Single substitutions in an antibody Fv modelled against a VHS domain-containing protein

The target is a VHS domain-containing protein from Euteleostomi, possibly one domain of it, with the sequence: MEFLMGNPFSTPVGQRIERATSSSLPSEDWEVNMEICDIINSSEEGPKDSLRAIKKRIVGNKNFKEVMLTLTVLETCVKNCGYRFHILVTTRDFIEGVLVRSIIPRNNPPQILHDRVLGIIQVRRGSRE

The starting binder is an antibody Fv with these heavy and light variable domains: VH: EVQLVESGGGLVQPGGSLRLSCAASEFTKGIYYMSWVRQAPGKGLEWVSVIYYNGMTSYADSVKGRFTISRDSSKNTLYLQMNSLRAEDTAVYYCARRVISSNKFYWGQGTLVTVSS VL: DIQMTQPPSPLFASVGDRVTITCRASQSVGSNLAWYQQKPGKAPKLLIYKTSSLESGVPSRFSGSGSETEFTLTISSLQPDDFATYYCQQSFSKQRTFGQGTKVEIK

In silico complex, binder last:
């Protein structure tokens, strides 16, 4: 019942993440990526809602362009969002369940995707020290 | 019903400095961003700068390094510090605000900056 | 920078005409295109955002369409209040550039 009411892209930040990661975009949408950061930093549910939408755009997604644009959104948010977002993005559920899972060898990930995901993981490890 | 009022324009010599202010009539609740847009006499609109709710900024290439956008949230005021002014900076300067939650857009009435010797 | 090109001014029209103003981007801006109206001595007024979304209080005779590199503002039946200059603006890139403007004048 509850599962029929939820769509990660129906929230204010989720709607923007869906637009920011459309395969029809020629490159990153700077304006919407900044709006995503603004919503995350200024709303109580923004951090959680954003990561649900990011997860939906990465896990099991065969559309390489959508995944690459989603990593761009994630990198932008890591650089520009505060503590409430950072504690969620560093959880084992997200790091292992979303990021590491996207690059396991049986998924045959392109090298560029593999390197970007590893870079994101390494940045988080360094900033914790 | 939010009103934006620009001030601080005037006549200045090339190489001089001015600080523009934009005061909002009401304290704004919600997520918003603010911009400066200018219009030279007889010419079209030119975007100058933006400051987002989280404090991030962006500038047009023509003003980068010379202009600084900032705000004072305690006074509900936006600023544009303009240094090393040139004749081509002569324009009416508008401030604008977009409130993300309501999609409302507000313009001020503009303040004239004239850069002339 | 993404260049935004509008038709040369002026565009002559009569009350009651269907008026279309085009805007072409030098590269795709997705749907991040706004239209503004400006009358002499006045601040610009937002008409349309995100290509086709009508701003609150704007008459329904105004509409927007297009995508990627080609966009159109349409006034279905020109009114005396609509003689003004119209600007498009992209917000896809950091530069948020405007078109040069198209002035609609009485024929």
């Amino acid at each position: 019942m509850e599962f029929l009411m939820g769509n990660p892209f129906s929230t204010p930040v989720g709607q923007r993440i869906e637009r920011a990661t459309s395969s029809s975009l020629p490159s990153e949408d700077w304006e919407v990526n900044m709006e995503i950061c603004d919503i995350i930093n200024s709303s109580e549910e923004g951090p959680k809602d954003s990561l649900r939408a990011i997860k939906k755009r990465i896990v099991g997604n065969k559309n390489f362009k959508e995944v690459m644009l989603t990593l761009t959104v994630l990198e932008t948010c890591v650089k520009n969002c505060g503590y409430r977002f950072h504690i969620l993005v560093t959880t084992r559920d997200f790091i292992e369940g979303v990021l590491v899972r996207s690059i396991i060898p049986r998924n045959n990930p392109p090298q560029i995707l593999h390197d970007r995901v590893l870079g994101i993981i390494q940045v988080r490890r360094g900033s914790r020290e | 019903e939010v009103q934006l009022v620009e001030s601080g324009g005037g006549l200045v010599q090339p190489g001089g400095s001015l600080r523009l202010s934009c005061a909002a009539s009401e304290f704004t609740k919600g997520i918003y961003y603010m911009s400066w847009v200018r219009q030279a006499p007889g010419k079209g609109l030119e975007w100058v700068s933006v400051i987002y709710y989280n404090g991030m900024t962006s500038y047009a290439d023509s003003v980068k390094g010379r202009f600084t956008i900032s705000r004072d949230s305690s006074k509900n005021t936006l600023y544009l510090q303009m240094n090393s002014l040139r004749a081509e900076d002569t324009a009416v300067y508008y401030c604008a605000r977009r409130v993300i939650s309501s999609n409302k857009f507000y313009w001020g009435q503009g303040t004239l900056v004239t850069v002339s010797s | 920078d993404i260049q935004m090109t509008q038709p040369p001014s002026p565009l002559f029209a009569s009350v009651g005409d269907r008026v279309t103003i085009t805007c072409r981007a030098s590269q795709s801006v997705g749907s991040n295109l706004a239209w503004y109206q400006q009358k002499p001595g006045k601040a610009p007024k937002l008409l349309i955002y995100k290509t086709s979304s009508l701003e609150s209080g704007v008459p329904s005779r105004f509409s927007g369409s297009g995508s990627e590199t080609e966009f159109t503002l349409t006034i279905s039946s020109l009114q005396p209040d609509d003689f003004a200059t119209y600007y498009c603006q992209q917000s896809f890139s950091k530069q948020r550039t405007f078109g040069q403007g198209t002035k609609v004048e009485i024929k």

The site consists of a loop from S24 to D29 and the helical surface beside it, which includes R16, R19, N80 and much of the stretch from W30 to S42. It is rich in acids (E28, D29, E31, E35 and D38), with nonpolar surface at P26, W30, M34 and I39. Binder residues carry the prefix H: or L: for the heavy or light chain, target residues carry none, and numbering is sequential along each chain. Every structure and binding outcome here comes from prediction, and none has been measured. Each variant is made from the best design so far and compared with it.

The first variant is L:F92→K, in CDR-L3. The phenylalanine lies along P26, S27, E28 and D29, and its backbone forms a hydrogen bond with that of W30. The modelled interaction gets weaker, and the starting design is kept. The calculation cannot place this variant reliably, so its contacts are unknown. Although lysine might seem to suit an acidic loop, a thin, flexible chain probably cannot replace the broad face of the ring.

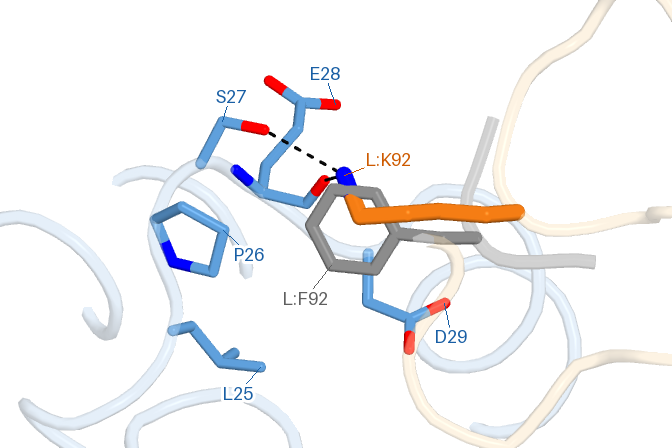
The L:F92→K substitution beside target residues L25 to D29, with the old side chain in gray, the new one in orange and the target's residues in blue. In every panel, a dashed line is a polar contact in that particular model; only those that persist from model to model count as bonds in the text.

In the same CDR, L:S91→E replaces a serine that rests against E31 and forms a hydrogen bond with it. The substitution is predicted to be severely damaging and is dropped. No dependable arrangement of the complex emerges. The likely cause is that a small hydrogen-bond donor has become a longer, negatively charged group next to a target carboxylate.

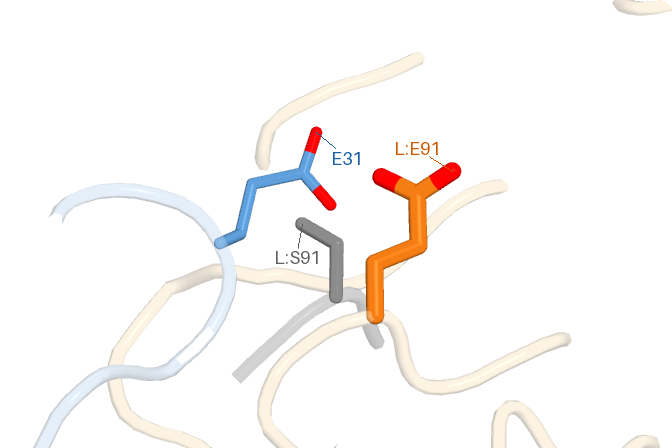
The L:S91→E substitution and target residue E31.

H:N54→H alters CDR-H2, where the asparagine is linked to D38 by a backbone hydrogen bond. This variant outperforms the starting design in silico and becomes the best design so far. The binder shifts, and the histidine lies against K79 and N80, with a backbone hydrogen bond to N80. H:I31 trades S42 for M34 and C37, H:Y53 reaches N80, and H:M56 leaves M34 and N80. A ring that is still polar plausibly offers this edge of the site more surface, though its own contribution cannot be separated from the rearrangement.

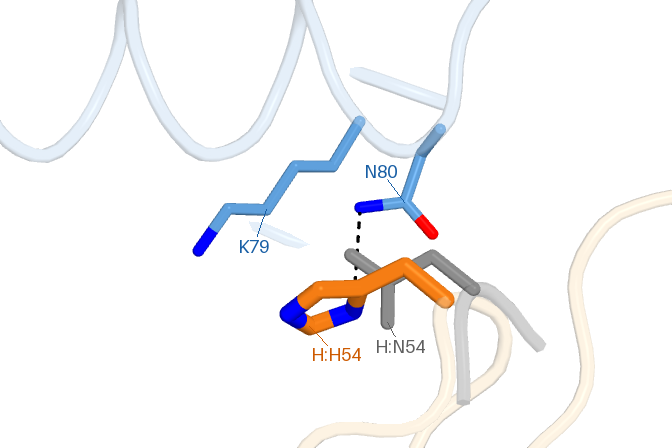
The H:N54→H substitution near K79 and N80, with the old binder laid onto the new pose.

The next variant, L:K94→I, changes a CDR-L3 lysine that lies against W30. It is strongly disfavored by the calculation and is not retained. Isoleucine still touches W30, and the only loss is the contact between H:Y53 and N80, which hardly explains so large an effect. A branched side chain may be a poor substitute for a long, flexible one with a charged tip.

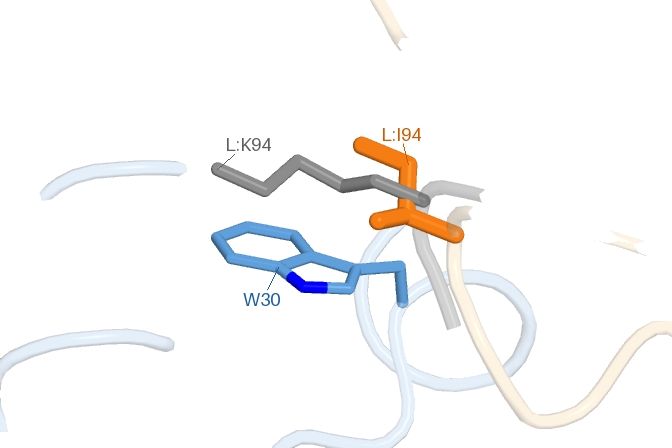
The L:K94→I substitution and target residue W30.

L:K94→F puts an aromatic ring in place of the same lysine beside W30. The modelled interaction gets much weaker, so the lysine stays. This time the binder finds no well-defined position on the target. Both hydrophobic replacements remove a positive charge near an acidic surface, which suggests that the charge, or the flexibility that goes with it, matters more than added nonpolar bulk.

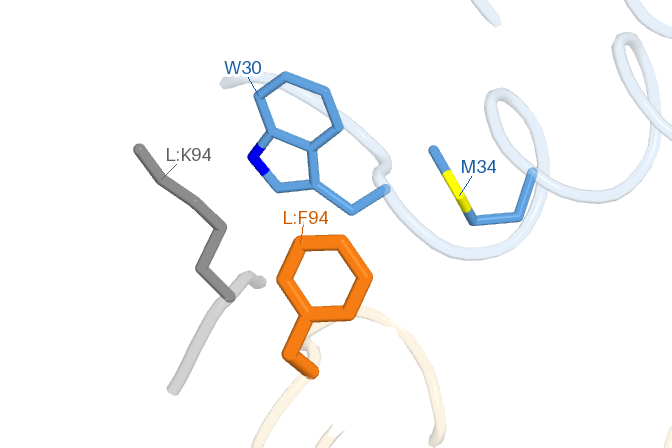
The L:K94→F substitution near W30 and M34.

L:R96→W replaces the CDR-L3 arginine that forms a salt bridge with E31. The substitution is predicted to be advantageous and is carried forward with H:H54. The tryptophan makes no persistent contact with the target, but the binder moves again. H:I31 leaves M34 and C37 for I39 and S42, while H:Y53 gives up N80 and gains a backbone hydrogen bond to D38. The benefit therefore appears indirect, perhaps arising from how the ring supports the neighbouring loops, and the salt bridge seems dispensable.

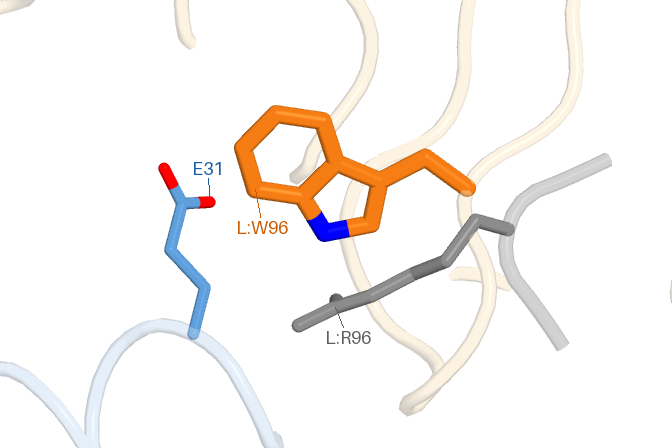
The L:R96→W substitution and target residue E31.

In CDR-H1, H:I31→F enlarges a side chain that now sits against D38, I39 and S42. The variant underperforms by a wide margin in silico and is discarded. Phenylalanine keeps only S42. H:H54 loses its packing against D38, and H:I100 in CDR-H3 loses both its contact with I39 and a backbone hydrogen bond to R16. A salt bridge between L:K50 and E31 does not compensate. The ring is probably too large for this spot on the helix and disturbs the contacts around it.

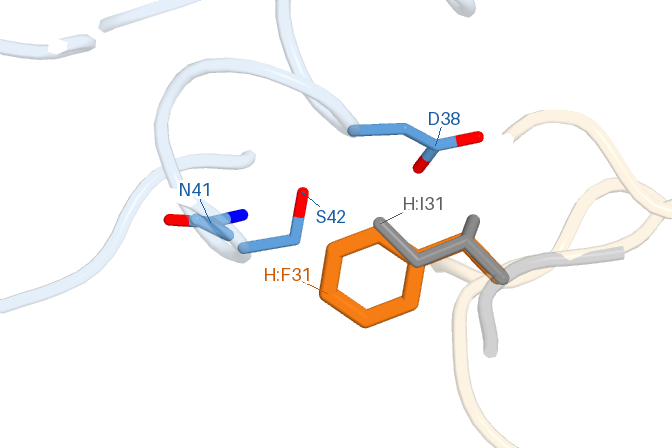
The H:I31→F substitution near D38, N41 and S42, with the old binder laid onto the new pose.

L:F92→W returns to the phenylalanine that covers P26 to D29 and pairs with the W30 backbone. The calculation disfavors it, and phenylalanine is retained. Tryptophan preserves all these contacts, extends to L25 and adds a hydrogen bond to S27, so the contacts do not account for the result. Taken with the lysine variant, this suggests that the loop suits the particular size and shape of a phenyl ring.

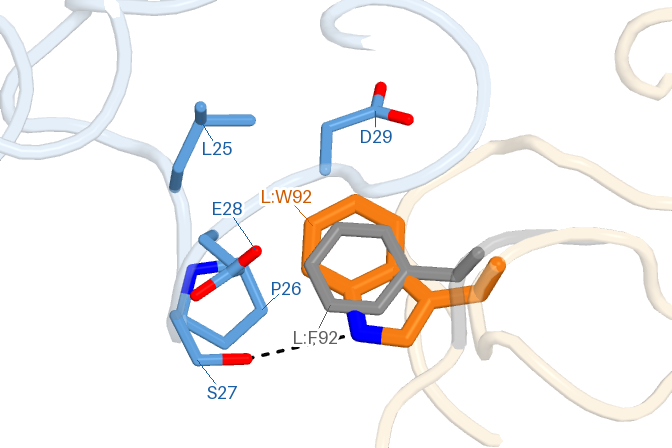
The L:F92→W substitution beside target residues L25 to D29.

L:K50→V changes a CDR-L2 lysine that lay near R19 and paired with E31 in the starting design, but has no stable target contact in the best design so far. The substitution is predicted to be highly damaging and is rejected. Valine makes no stable contact either. H:Y33 gains E35, and H:I100 moves from I39 to D38. These small changes explain little, although the loss of a positive charge near D29 and E31 may contribute.

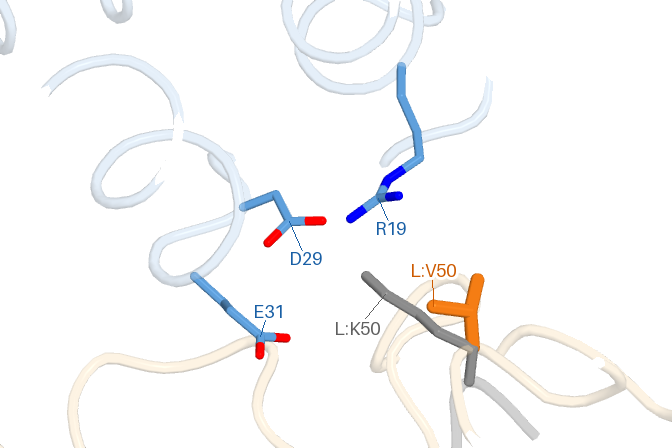
The L:K50→V substitution near R19, D29 and E31.

H:H54→I tests the histidine, which in the current pose touches M34, C37, D38, N41 and N80 and forms two hydrogen bonds with D38, one involving backbone. The modelled interaction weakens, and histidine remains. Isoleucine keeps the backbone bond and most of the packing, but loses M34 and the second bond to D38, while H:M56 loses W30. Since histidine is favored over both asparagine and isoleucine, the position seems to reward breadth and polarity together.

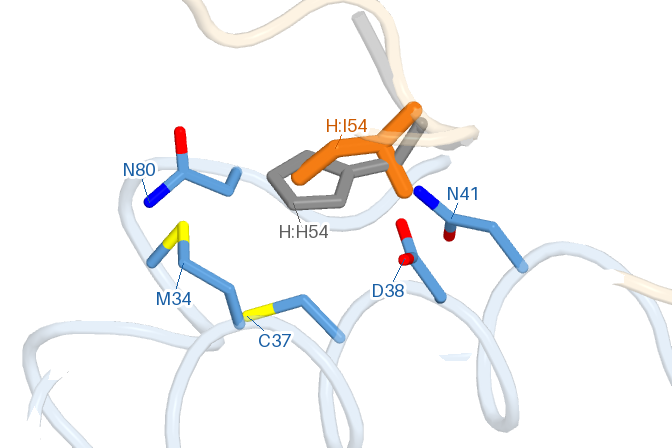
The H:H54→I substitution among M34, C37, D38, N41 and N80.

L:S91→N offers a larger, neutral replacement for the serine that is hydrogen-bonded to E31. It underperforms in silico and is set aside. Asparagine keeps the bond and also presses against E31, but the binder shifts. H:I31 returns from I39 and S42 to M34 and C37, and H:Y53 exchanges its backbone bond to D38 for contact with N80, reversing changes that came with L:W96. Both replacements at this position are larger than serine, so space is probably tight, with the negative charge of glutamate a further penalty.

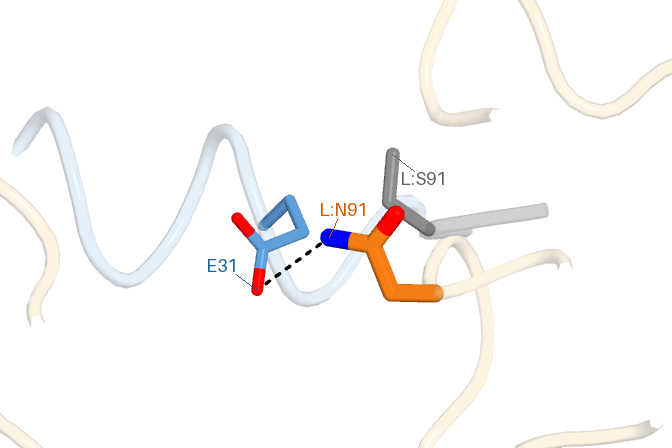
The L:S91→N substitution and target residue E31.

In H:Y33→R, the residue replaced is a CDR-H1 tyrosine that donates a hydrogen bond to E31. The modelled interaction gets stronger, and arginine joins H:H54 and L:W96 in the best design so far. It lies against E31 and forms salt bridges with both E31 and E35. These acids are one helical turn apart, and a long side chain ending in a broad, positively charged group is likely well suited to spanning them.

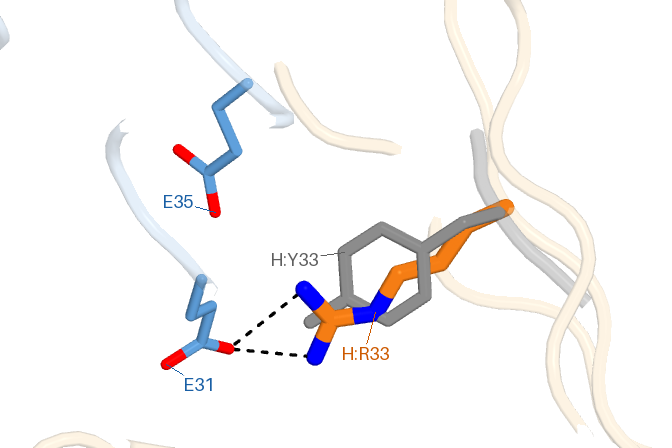
The H:Y33→R substitution near E31 and E35.

L:N32→S shortens a CDR-L1 asparagine that forms hydrogen bonds with D29 and E31. This variant is disfavored by the calculation and is not kept. Serine holds on to D29 alone, and L:S91 gains some packing against E31. The shorter side chain presumably cannot reach both acids as the amide does.

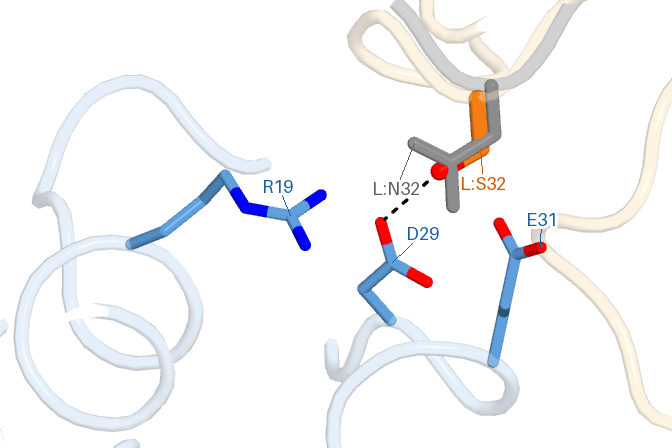
The L:N32→S substitution near R19, D29 and E31.

H:Y52→K replaces the CDR-H2 tyrosine that rests on M34. The predicted damage is large, and the tyrosine is kept. The modelled complex is too uncertain for contacts to be assigned. Methionine and aromatic rings commonly pack well together, and lysine probably removes that packing while bringing a charge onto a nonpolar patch.

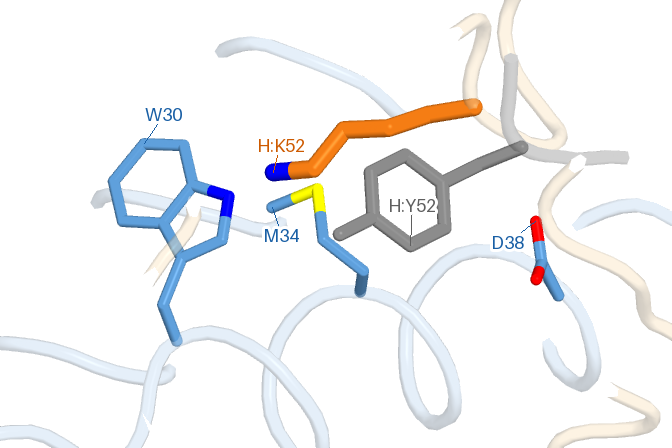
The H:Y52→K substitution near W30, M34 and D38, with the variant laid onto the earlier design's pose.

L:N32→K puts a positive charge in place of the asparagine that bridges D29 and E31. The modelled interaction becomes far weaker, and asparagine stays. Lysine touches both acids and forms a salt bridge with E31, and L:F92 gains contact with S27. However, the hydrogen bond to D29 is gone, and H:R33 no longer packs against E31. Lysine may crowd the arginine at their shared partner, and like serine it fails to reproduce the paired hydrogen bonds.

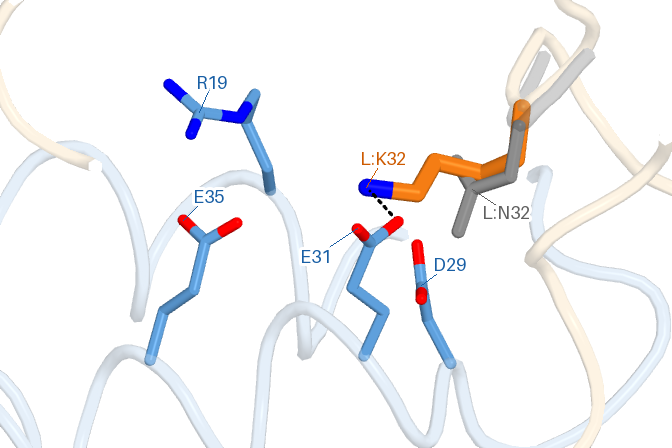
The L:N32→K substitution near R19, D29, E31 and E35.

The best design overall is H:Y33→R/H:N54→H/L:R96→W, which far outperforms the start in silico and has a confidently predicted interface. Its sequences are: VH: EVQLVESGGGLVQPGGSLRLSCAASEFTKGIYRMSWVRQAPGKGLEWVSVIYYHGMTSYADSVKGRFTISRDSSKNTLYLQMNSLRAEDTAVYYCARRVISSNKFYWGQGTLVTVSS VL: DIQMTQPPSPLFASVGDRVTITCRASQSVGSNLAWYQQKPGKAPKLLIYKTSSLESGVPSRFSGSGSETEFTLTISSLQPDDFATYYCQQSFSKQWTFGQGTKVEIK

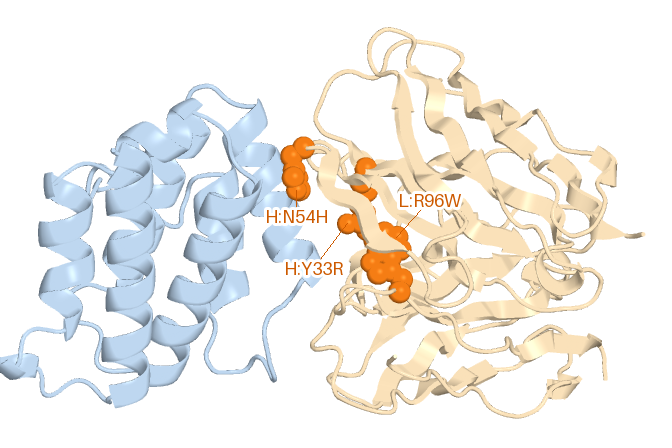
The whole final complex, with the target in pale blue, the binder in pale orange and the side chains that differ from the start as orange spheres.

Against this target, the predictions favor a binder that meets the acids with precisely placed partners: arginine at H:33 for E31 and E35, asparagine at L:32 for D29 and E31, a small serine at L:91 for E31, and histidine at H:54 for D38 and its neighbours. Around these they favor fitted packing, with phenylalanine at L:92 along the loop, tyrosine at H:52 on M34, and isoleucine at H:31 against D38, I39 and S42. They also prefer lysine at L:94, beside W30, and at L:50, and tryptophan over arginine at L:96, although it makes no steady contact.

The calculations argue against an acid facing E31, extra bulk at H:31, L:91 or L:92, and hydrophobic replacements for the two lysines. Nor do they reward positive charge everywhere, since lysine is disfavored at L:32, L:92 and H:52. On this acidic surface, a new charge is predicted to help where it reaches its partners without sacrificing close packing or paired hydrogen bonds.